# Fitting an antibody to a small helical domain

How can one binding surface satisfy both greasy side chains and polar groups that must give up water? That was the problem posed by an HTH-like domain-containing protein from Paenibacillaceae, whose helices mixed leucines and aromatic rings with amides and arginines, beside serine-rich loops.

Target sequence: MCSIFKVSRSGYYNWRNSTASPQSVRKALLLQRITYHFNDNQGRIGSPTVTILLRQEGHKGSERTVGKYMRELGLRYGRG

Starting antibody Fv: VH: QVQLLESGGKLVKPGGSLRLSCAASGFTFSDNDMIWIRQAPGKGLEWISYINDDGSSIIYADSLMGRFTISRDNAKNSLYLQMNSLRTEDTAVYYCARGRDYRYSAGGYVYITDHWGQGTLVTVSS VL: DIVMTQSPLSLPVTPGEPASISCRSSQSLLRSGGFYNLEWYLQKPGQSPQLLIYLAFARASGVPDRFSGSGSGTDFTLKISRVEAEDAGVYYCMQEYKGIRTFGGGTKVEIK

Co-folded model of the target and the binder:
Amino acid sequence: MCSIFKVSRSGYYNWRNSTASPQSVRKALLLQRITYHFNDNQGRIGSPTVTILLRQEGHKGSERTVGKYMRELGLRYGRG
Amino acid sequence: QVQLLESGGKLVKPGGSLRLSCAASGFTFSDNDMIWIRQAPGKGLEWISYINDDGSSIIYADSLMGRFTISRDNAKNSLYLQMNSLRTEDTAVYYCARGRDYRYSAGGYVYITDHWGQGTLVTVSS
Amino acid sequence: DIVMTQSPLSLPVTPGEPASISCRSSQSLLRSGGFYNLEWYLQKPGQSPQLLIYLAFARASGVPDRFSGSGSGTDFTLKISRVEAEDAGVYYCMQEYKGIRTFGGGTKVEIK
């Protein structure tokens, strides 16, 4: 459901001359959604649950990738 | 080689008018949103105005309502800022910048301001 | 109007040491659909601003990986893992919400 229109088409040519890439935009948006779902669940969910929530929003990504991003963000499930 | 070159900045008296230009090259100007930002000497950055790719959507900072007019001429790859009723607090370096917008399926926009011009100095003084 | 508050105002740093710059908004930047437009800029002495980070997390092309962005809601951070001399300048955050853009007041990073 959530997709980036114009990034891969209109932005591809211009991205040769720009400071932002479509891949970096997609990653950044995914990081925002991961952070949202983690916080919306009071930090009580891990990468398996976050991955399911992301897929329900139409985002692609493996549980391994989501887990990597959660570690990059410092989001730790179940920490007291 | 994205390039943005502002021009038209000069010394003007309070109450005067001035038109700034921004010449664009190295990208398809008509596919891109444009923004004006200013910086008073020794101060921070202040957004002034936004215009979308075809000029159908224009937004101004509330503090400047009615005194400044943004426009563009896509055939000339040029962005303009008409400034009227100038005040001493309008003294600043004026920058144009390129915006890239991305629509996502939830009906919102993601904006990235990825290139800035070199700036042009406007001095408003008696 | 959303106010962006940066801290610290000035940050003297020894080369090779980490630096951290905070940007706080007066209200949540979360958009319908869950995205927010938060950017970080560096203005080196005598130069125009240049984009470092967009969408809170993404490094602009050509920006070294020692720069990283983080945060959500109202609290955002720019980190430099090992400051270099070329990193001197004034850092600004900027947000966009419903077409209105506001900048933080700036953080001057000085190399000792």

Binder residues are labelled heavy or light, and all others belong to the target; numbering runs sequentially along each chain rather than by an antibody scheme. At each step, a script mutated the best design so far, the incumbent. All structures and outcomes were computed, and none was tested by experiment.

## 1. Light Ala58

Honestly, glutamate in place of light Ala58 looked like a setback for predicted binding. Neither this CDR-L2 variant nor the starting design could be placed reliably on the target, so contacts offered no explanation.

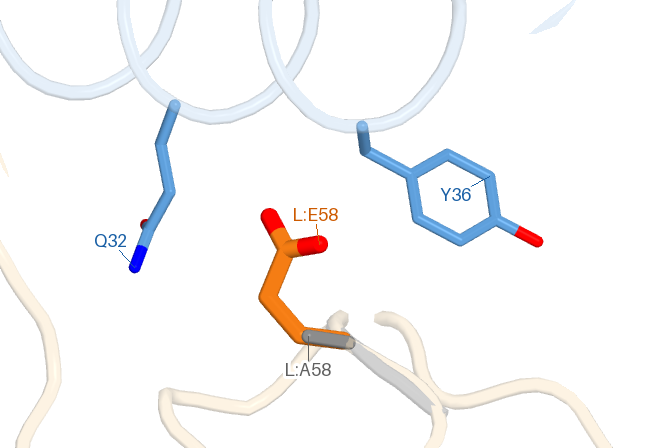
Glutamate (orange) in place of light Ala58 (gray) near target Gln32 and Tyr36 (blue), with the old binder overlaid on the new pose. The close-ups each come from a single predicted structure, whose polar contacts are dashed; the text follows the consensus of the predictions, so the two can differ.

## 2. Light Leu55

Once serine stood in place of light Leu55, the antibody was predicted to bind more loosely. CDR-L2 gave up a hydrophobic side chain, but the pose remained too uncertain to interpret.

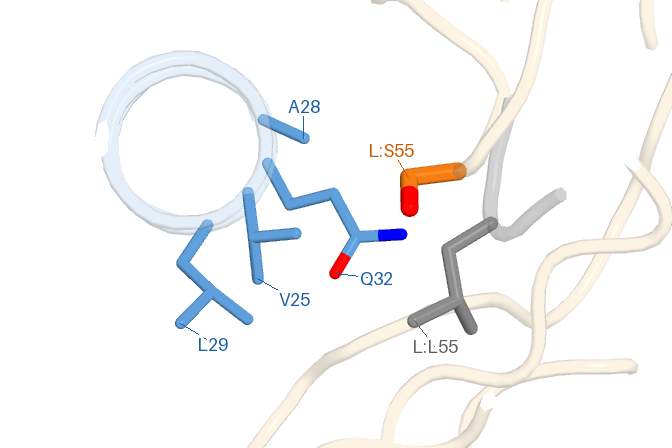
Serine in place of light Leu55, with target Val25, Ala28, Leu29 and Gln32.

## 3. Heavy Tyr104

If the binder took on glutamine in place of heavy Tyr104, its engagement was expected to suffer. This CDR-H3 mutation also yielded no trustworthy pose, and the starting design stayed.

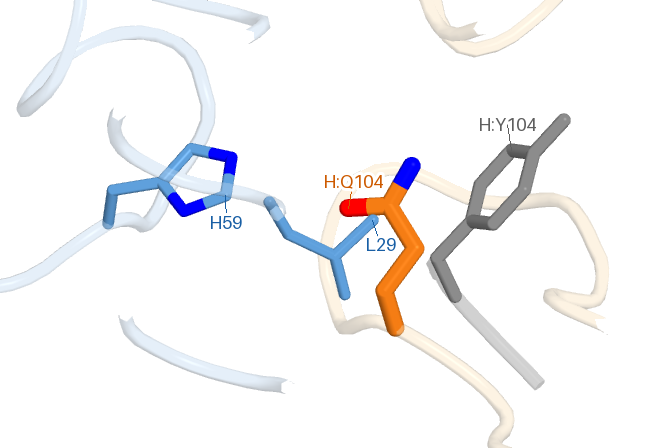
Glutamine in place of heavy Tyr104 near target Leu29 and His59, old binder overlaid.

## 4. Heavy Arg100

With valine in place of heavy Arg100, predicted binding went up sharply. A credible pose emerged, although this CDR-H3 valine made no consistent target contact. Removing a long, positive side chain may have eased the approach to an arginine-rich target. The variant became the incumbent.

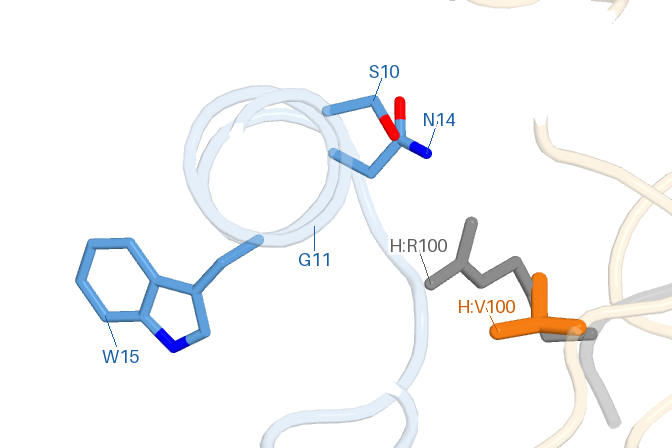
Valine in place of heavy Arg100, with target Ser10, Asn14 and Trp15.

## 5. Light Leu30

Valine in place of light Leu30 looked like a wash in the predictions. The CDR-L1 leucine had rested against Tyr36, a contact the shorter valine lost. New contacts elsewhere, with Lys6 and Ser24, perhaps compensated. Leucine stayed.

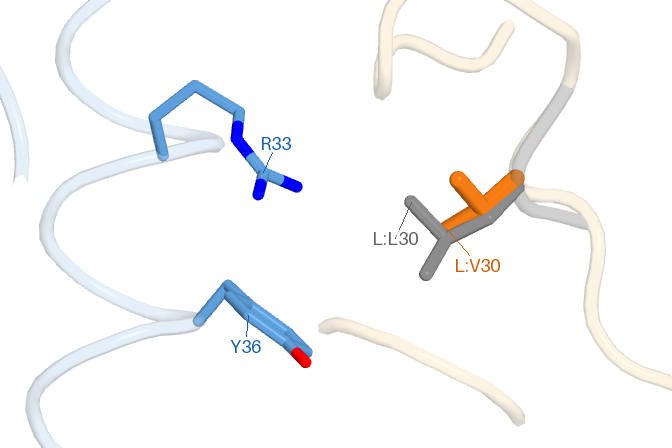
Valine in place of light Leu30, with target Arg33 and Tyr36.

## 6. Light Tyr36

Once it carried phenylalanine in place of light Tyr36, the modelled antibody bound more tightly. Both residues lay against Gln32 and hydrogen-bonded to it through their backbone, so the contacts left the benefit of dropping the hydroxyl unexplained. Phenylalanine was kept.

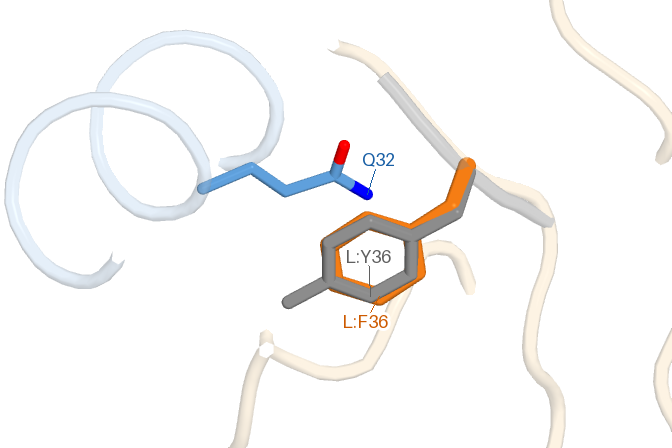
Phenylalanine in place of light Tyr36, with target Gln32.

## 7. Light Ser61

If the binder took on alanine in place of light Ser61, its engagement was expected to hold steady. Either residue touched Thr19 and made a backbone-to-backbone hydrogen bond with it, which needed no serine hydroxyl. Despite new heavy-chain contacts with Val7 and Leu29, the incumbent stood.

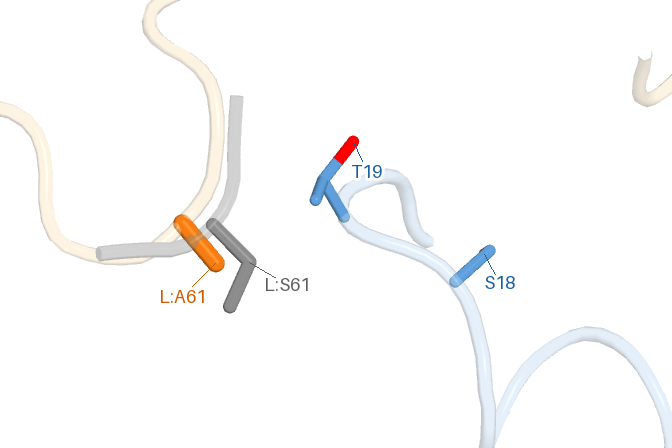
Alanine in place of light Ser61, with target Ser18 and Thr19.

## 8. Light Ala58

With glutamate in place of light Ala58, now on the newer incumbent, computed binding fell steeply. Alanine had only grazed Ser24 and Ala28. Glutamate met Ala28 and hydrogen-bonded to Gln32, but in a different pose, suggesting that the earlier arrangement could not house a large, charged group. Alanine stayed.

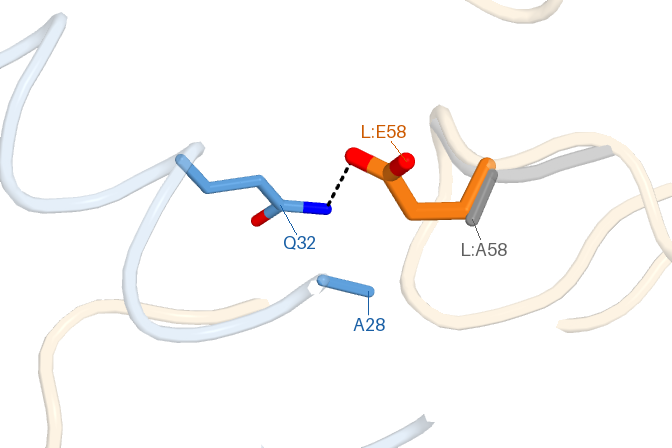
Glutamate in place of light Ala58 near target Ala28 and Gln32, old binder overlaid.

## 9. Heavy Asn32 and Gly107, light Ser61

Threonine in place of heavy Asn32, serine in place of heavy Gly107 and alanine in place of light Ser61 together looked like a predicted improvement. Threonine gained a hydrogen bond to Asn14, serine found no lasting partner, and alanine preserved the Thr19 contacts. As the pose shifted, heavy Tyr102 reached Pro22 and Leu29, and heavy Asp114 hydrogen-bonded to Ser18. All three were carried forward, though none could be credited alone.

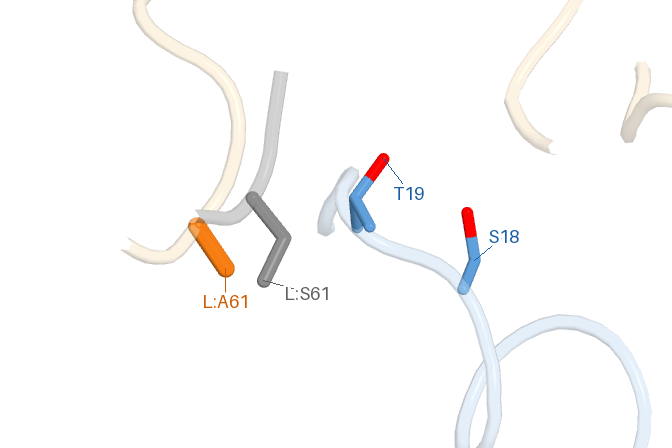
Alanine in place of light Ser61, with target Ser18 and Thr19.

## 10. Light Phe57

Once leucine stood in place of light Phe57, the antibody was predicted to bind far more loosely. The CDR-L2 ring had spanned Ala28, Leu31, Gln32, Thr35 and Leu73, whereas leucine reached only Leu31 and Gln32. Hydrophobicity apparently could not substitute for breadth, and phenylalanine stayed.

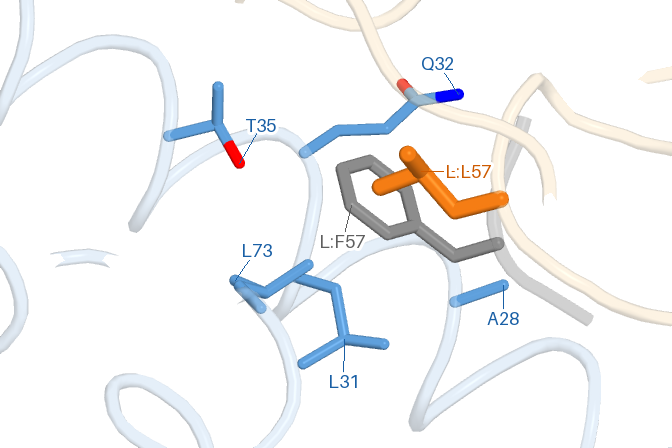
Leucine in place of light Phe57, with target Ala28, Leu31, Gln32, Thr35 and Leu73.

## 11. Heavy Val100, light Phe36 and Ala61

Given asparagine in place of heavy Val100, tyrosine in place of light Phe36 and serine in place of light Ala61, engagement was expected to be badly impaired. Valine by now nestled against Ser10, Asn14 and Trp15; polar asparagine held none of them. Tyrosine retained the Gln32 contacts, but serine lost the backbone bond to Thr19 in a shifted pose. Blame could not be apportioned, and all were dropped.

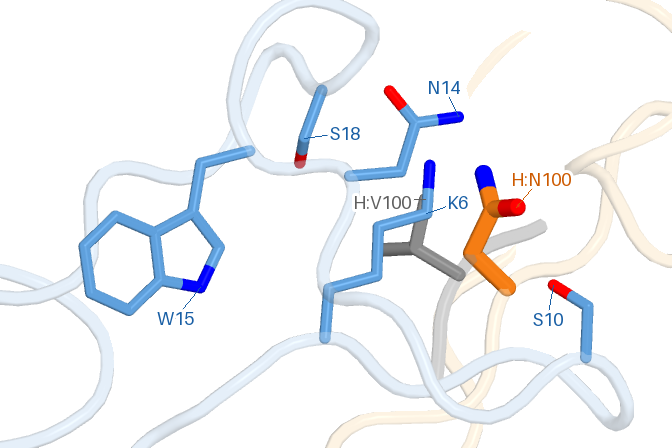
Asparagine in place of heavy Val100, with target Ser10, Asn14 and Trp15.

## 12. Light Phe57

With lysine in place of light Phe57, predicted binding plunged, and no reliable pose remained. A flexible, charged chain probably suited the largely nonpolar patch around Leu31 and Leu73 poorly. The ring stayed.

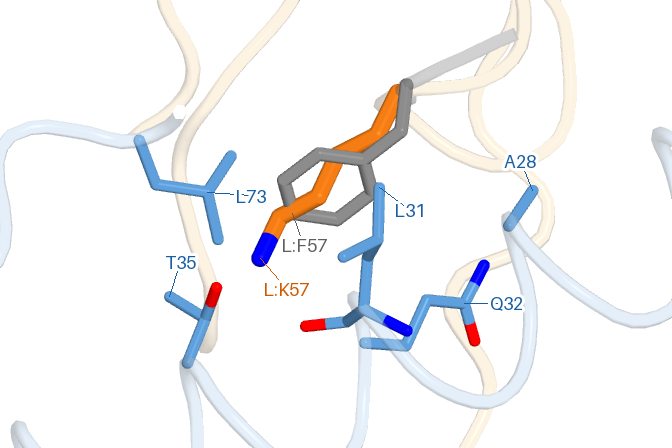
Lysine in place of light Phe57, overlaid on the earlier pose near target Leu31, Thr35 and Leu73.

## 13. Heavy Tyr109 and Ile112, light Ala60

Arginine in place of heavy Tyr109, valine in place of heavy Ile112 and methionine in place of light Ala60 honestly looked like a large predicted setback. Neither tyrosine nor arginine held the target steadily. Isoleucine had brushed Trp15, Ala20 and Val25, valine only Ala20, while methionine pressed more fully on Thr19. The pose moved, hydrogen bonds to Asn17, Ser18 and Ser21 vanished, and the set was discarded.

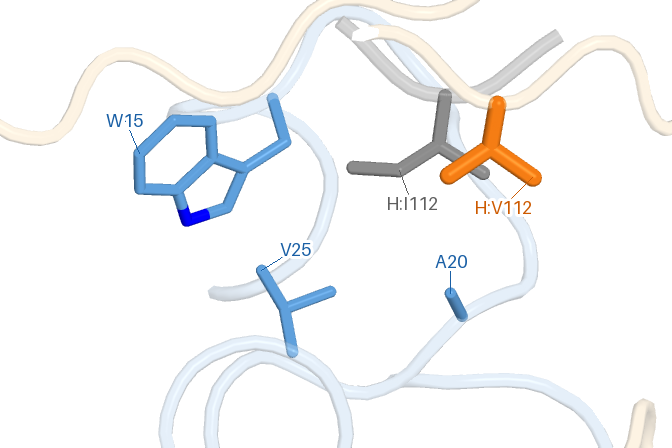
Valine in place of heavy Ile112, with target Trp15, Ala20 and Val25.

## 14. Heavy Tyr50

Once it carried aspartate in place of heavy Tyr50, the modelled antibody bound more loosely. Neither CDR-H2 residue consistently touched the target, yet heavy Gly26 lost Asn17 and heavy Tyr102 lost Pro22 and Leu29. Tyrosine, which stayed, may have supported neighbouring loops.

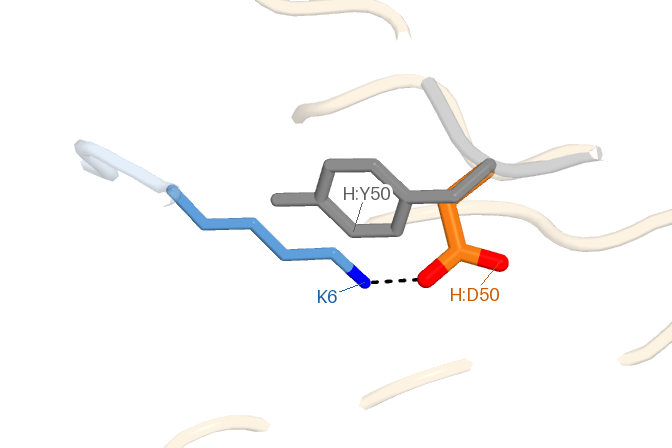
Aspartate in place of heavy Tyr50 near target Lys6, old binder overlaid.

## 15. Heavy Ser57 and Val100, light Phe36

If the binder took on threonine in place of heavy Ser57, arginine in place of heavy Val100 and tyrosine in place of light Phe36, engagement was expected to suffer greatly. Threonine remained unengaged, and tyrosine kept the Gln32 contacts. Arginine traded valine's packing for Tyr13 and a hydrogen bond to the Asn14 backbone, while contacts with Ser21 and Pro22 disappeared elsewhere. Steps 4 and 6 cast suspicion on both reversions. Nothing was kept.

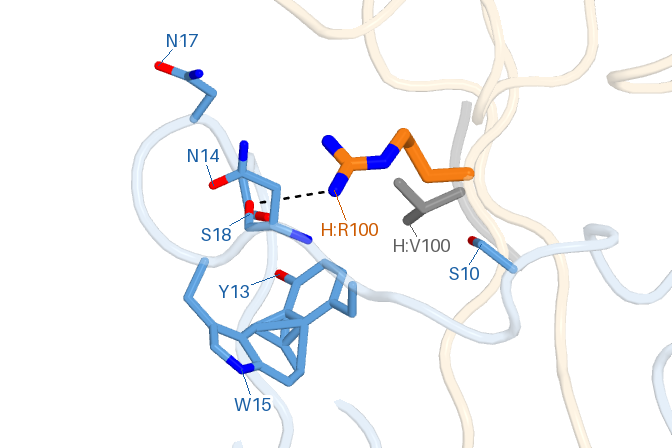
Arginine in place of heavy Val100, with target Tyr13, Asn14 and Trp15.

## 16. Heavy Val100

With proline in place of heavy Val100, computed binding dropped sharply. Proline retained only Asn14. In the shifted pose, heavy Tyr102 left Pro22, Val25 and Leu29 and hydrogen-bonded to Ser18. Proline's constrained backbone plausibly reshaped CDR-H3, and valine stayed.

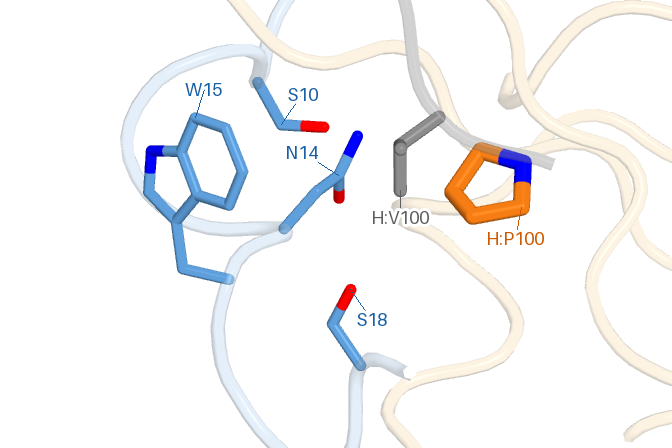
Proline in place of heavy Val100, with target Ser10, Asn14 and Trp15.

## 17. Heavy Asp114

Honestly, threonine in place of heavy Asp114 looked like an improvement in predicted binding. This CDR-H3 position lost its hydrogen bond to Ser18 but still leaned against it, now joined by heavy His115. A neutral side chain may have been cheaper to bury than a carboxylate. Threonine was kept.

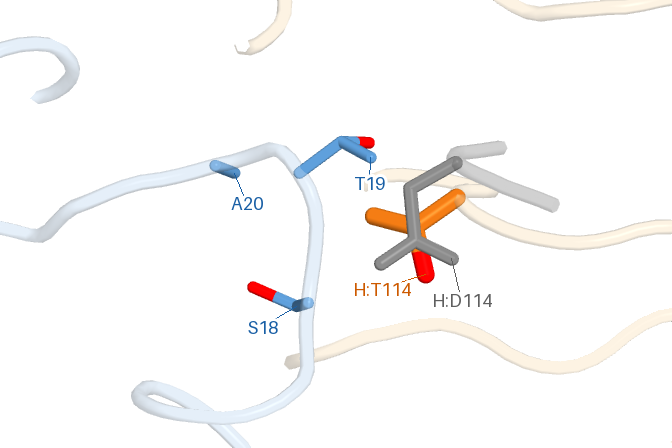
Threonine in place of heavy Asp114, with target Ser18, Thr19 and Ala20.

## 18. Heavy Val100 and Asp101, light Ala61

Once serines stood in place of heavy Val100 and Asp101, and glutamine in place of light Ala61, the antibody was predicted to bind more loosely. Heavy Ser100 and light Gln61 lost their hold, while heavy Ser101 exchanged Arg9 and Ser10 for Val7 and Ser8. The heavy chain shifted toward Phe5 and Ser8, giving up hydrogen bonds to Asn14 and Asn17. No single cause was isolated, and the incumbent stood.

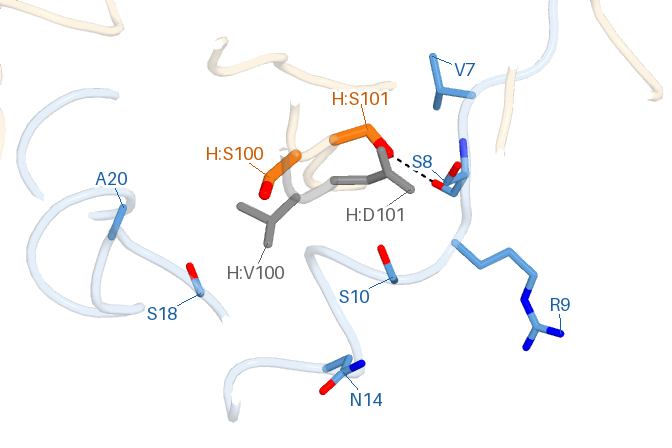
Serines in place of heavy Val100 and Asp101, with target Val7, Ser8, Arg9, Ser10 and Asn14.

## What the target asked for

The best design came from step 17, with a confident modelled interface and far better predicted binding than the start. It carried heavy Thr32, Val100, Ser107 and Thr114, plus light Phe36 and Ala61.

Final sequence: VH: QVQLLESGGKLVKPGGSLRLSCAASGFTFSDTDMIWIRQAPGKGLEWISYINDDGSSIIYADSLMGRFTISRDNAKNSLYLQMNSLRTEDTAVYYCARGVDYRYSASGYVYITTHWGQGTLVTVSS VL: DIVMTQSPLSLPVTPGEPASISCRSSQSLLRSGGFFNLEWYLQKPGQSPQLLIYLAFARAAGVPDRFSGSGSGTDFTLKISRVEAEDAGVYYCMQEYKGIRTFGGGTKVEIK

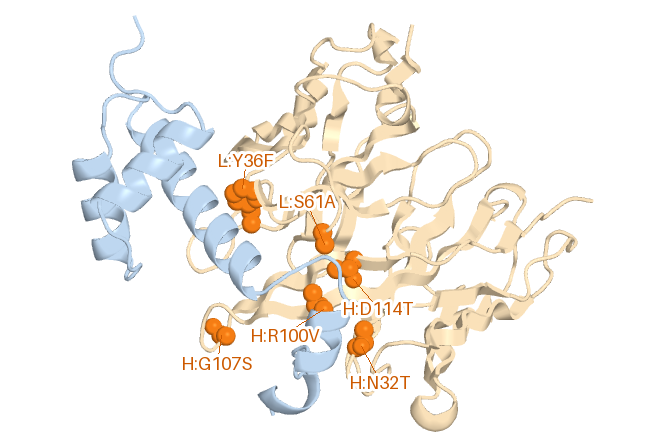
The final complex, with the target pale blue, the binder pale orange and mutated side chains as orange spheres.

On the light chain, the predictions favored a broad aromatic ring at 57 over Leu31 and Leu73, leucine at 55 against Val25, Ala28 and Leu29, and a small residue at 58. Light 36 and 61 supplied backbone hydrogen bonds to Gln32 and Thr19, with phenylalanine preferred at the former and alanine or serine tolerated at the latter.

On the heavy chain, they favored compact, nonpolar valine at 100 beside Trp15, neutral threonine at 114 against Ser18, and tyrosine retained at 50. Heavy Tyr102 covered the surface from Trp15 to Leu29, and heavy Gly26, Thr28, Thr32 and Arg98 hydrogen-bonded to Asn14 or Asn17, though none was tested alone.

The predictions argued against charge at light 57 or 58 and heavy 50, against shrinking light Phe57, and against arginine or proline at heavy 100. Preserving close packing generally counted for more than gaining a hydrogen bond.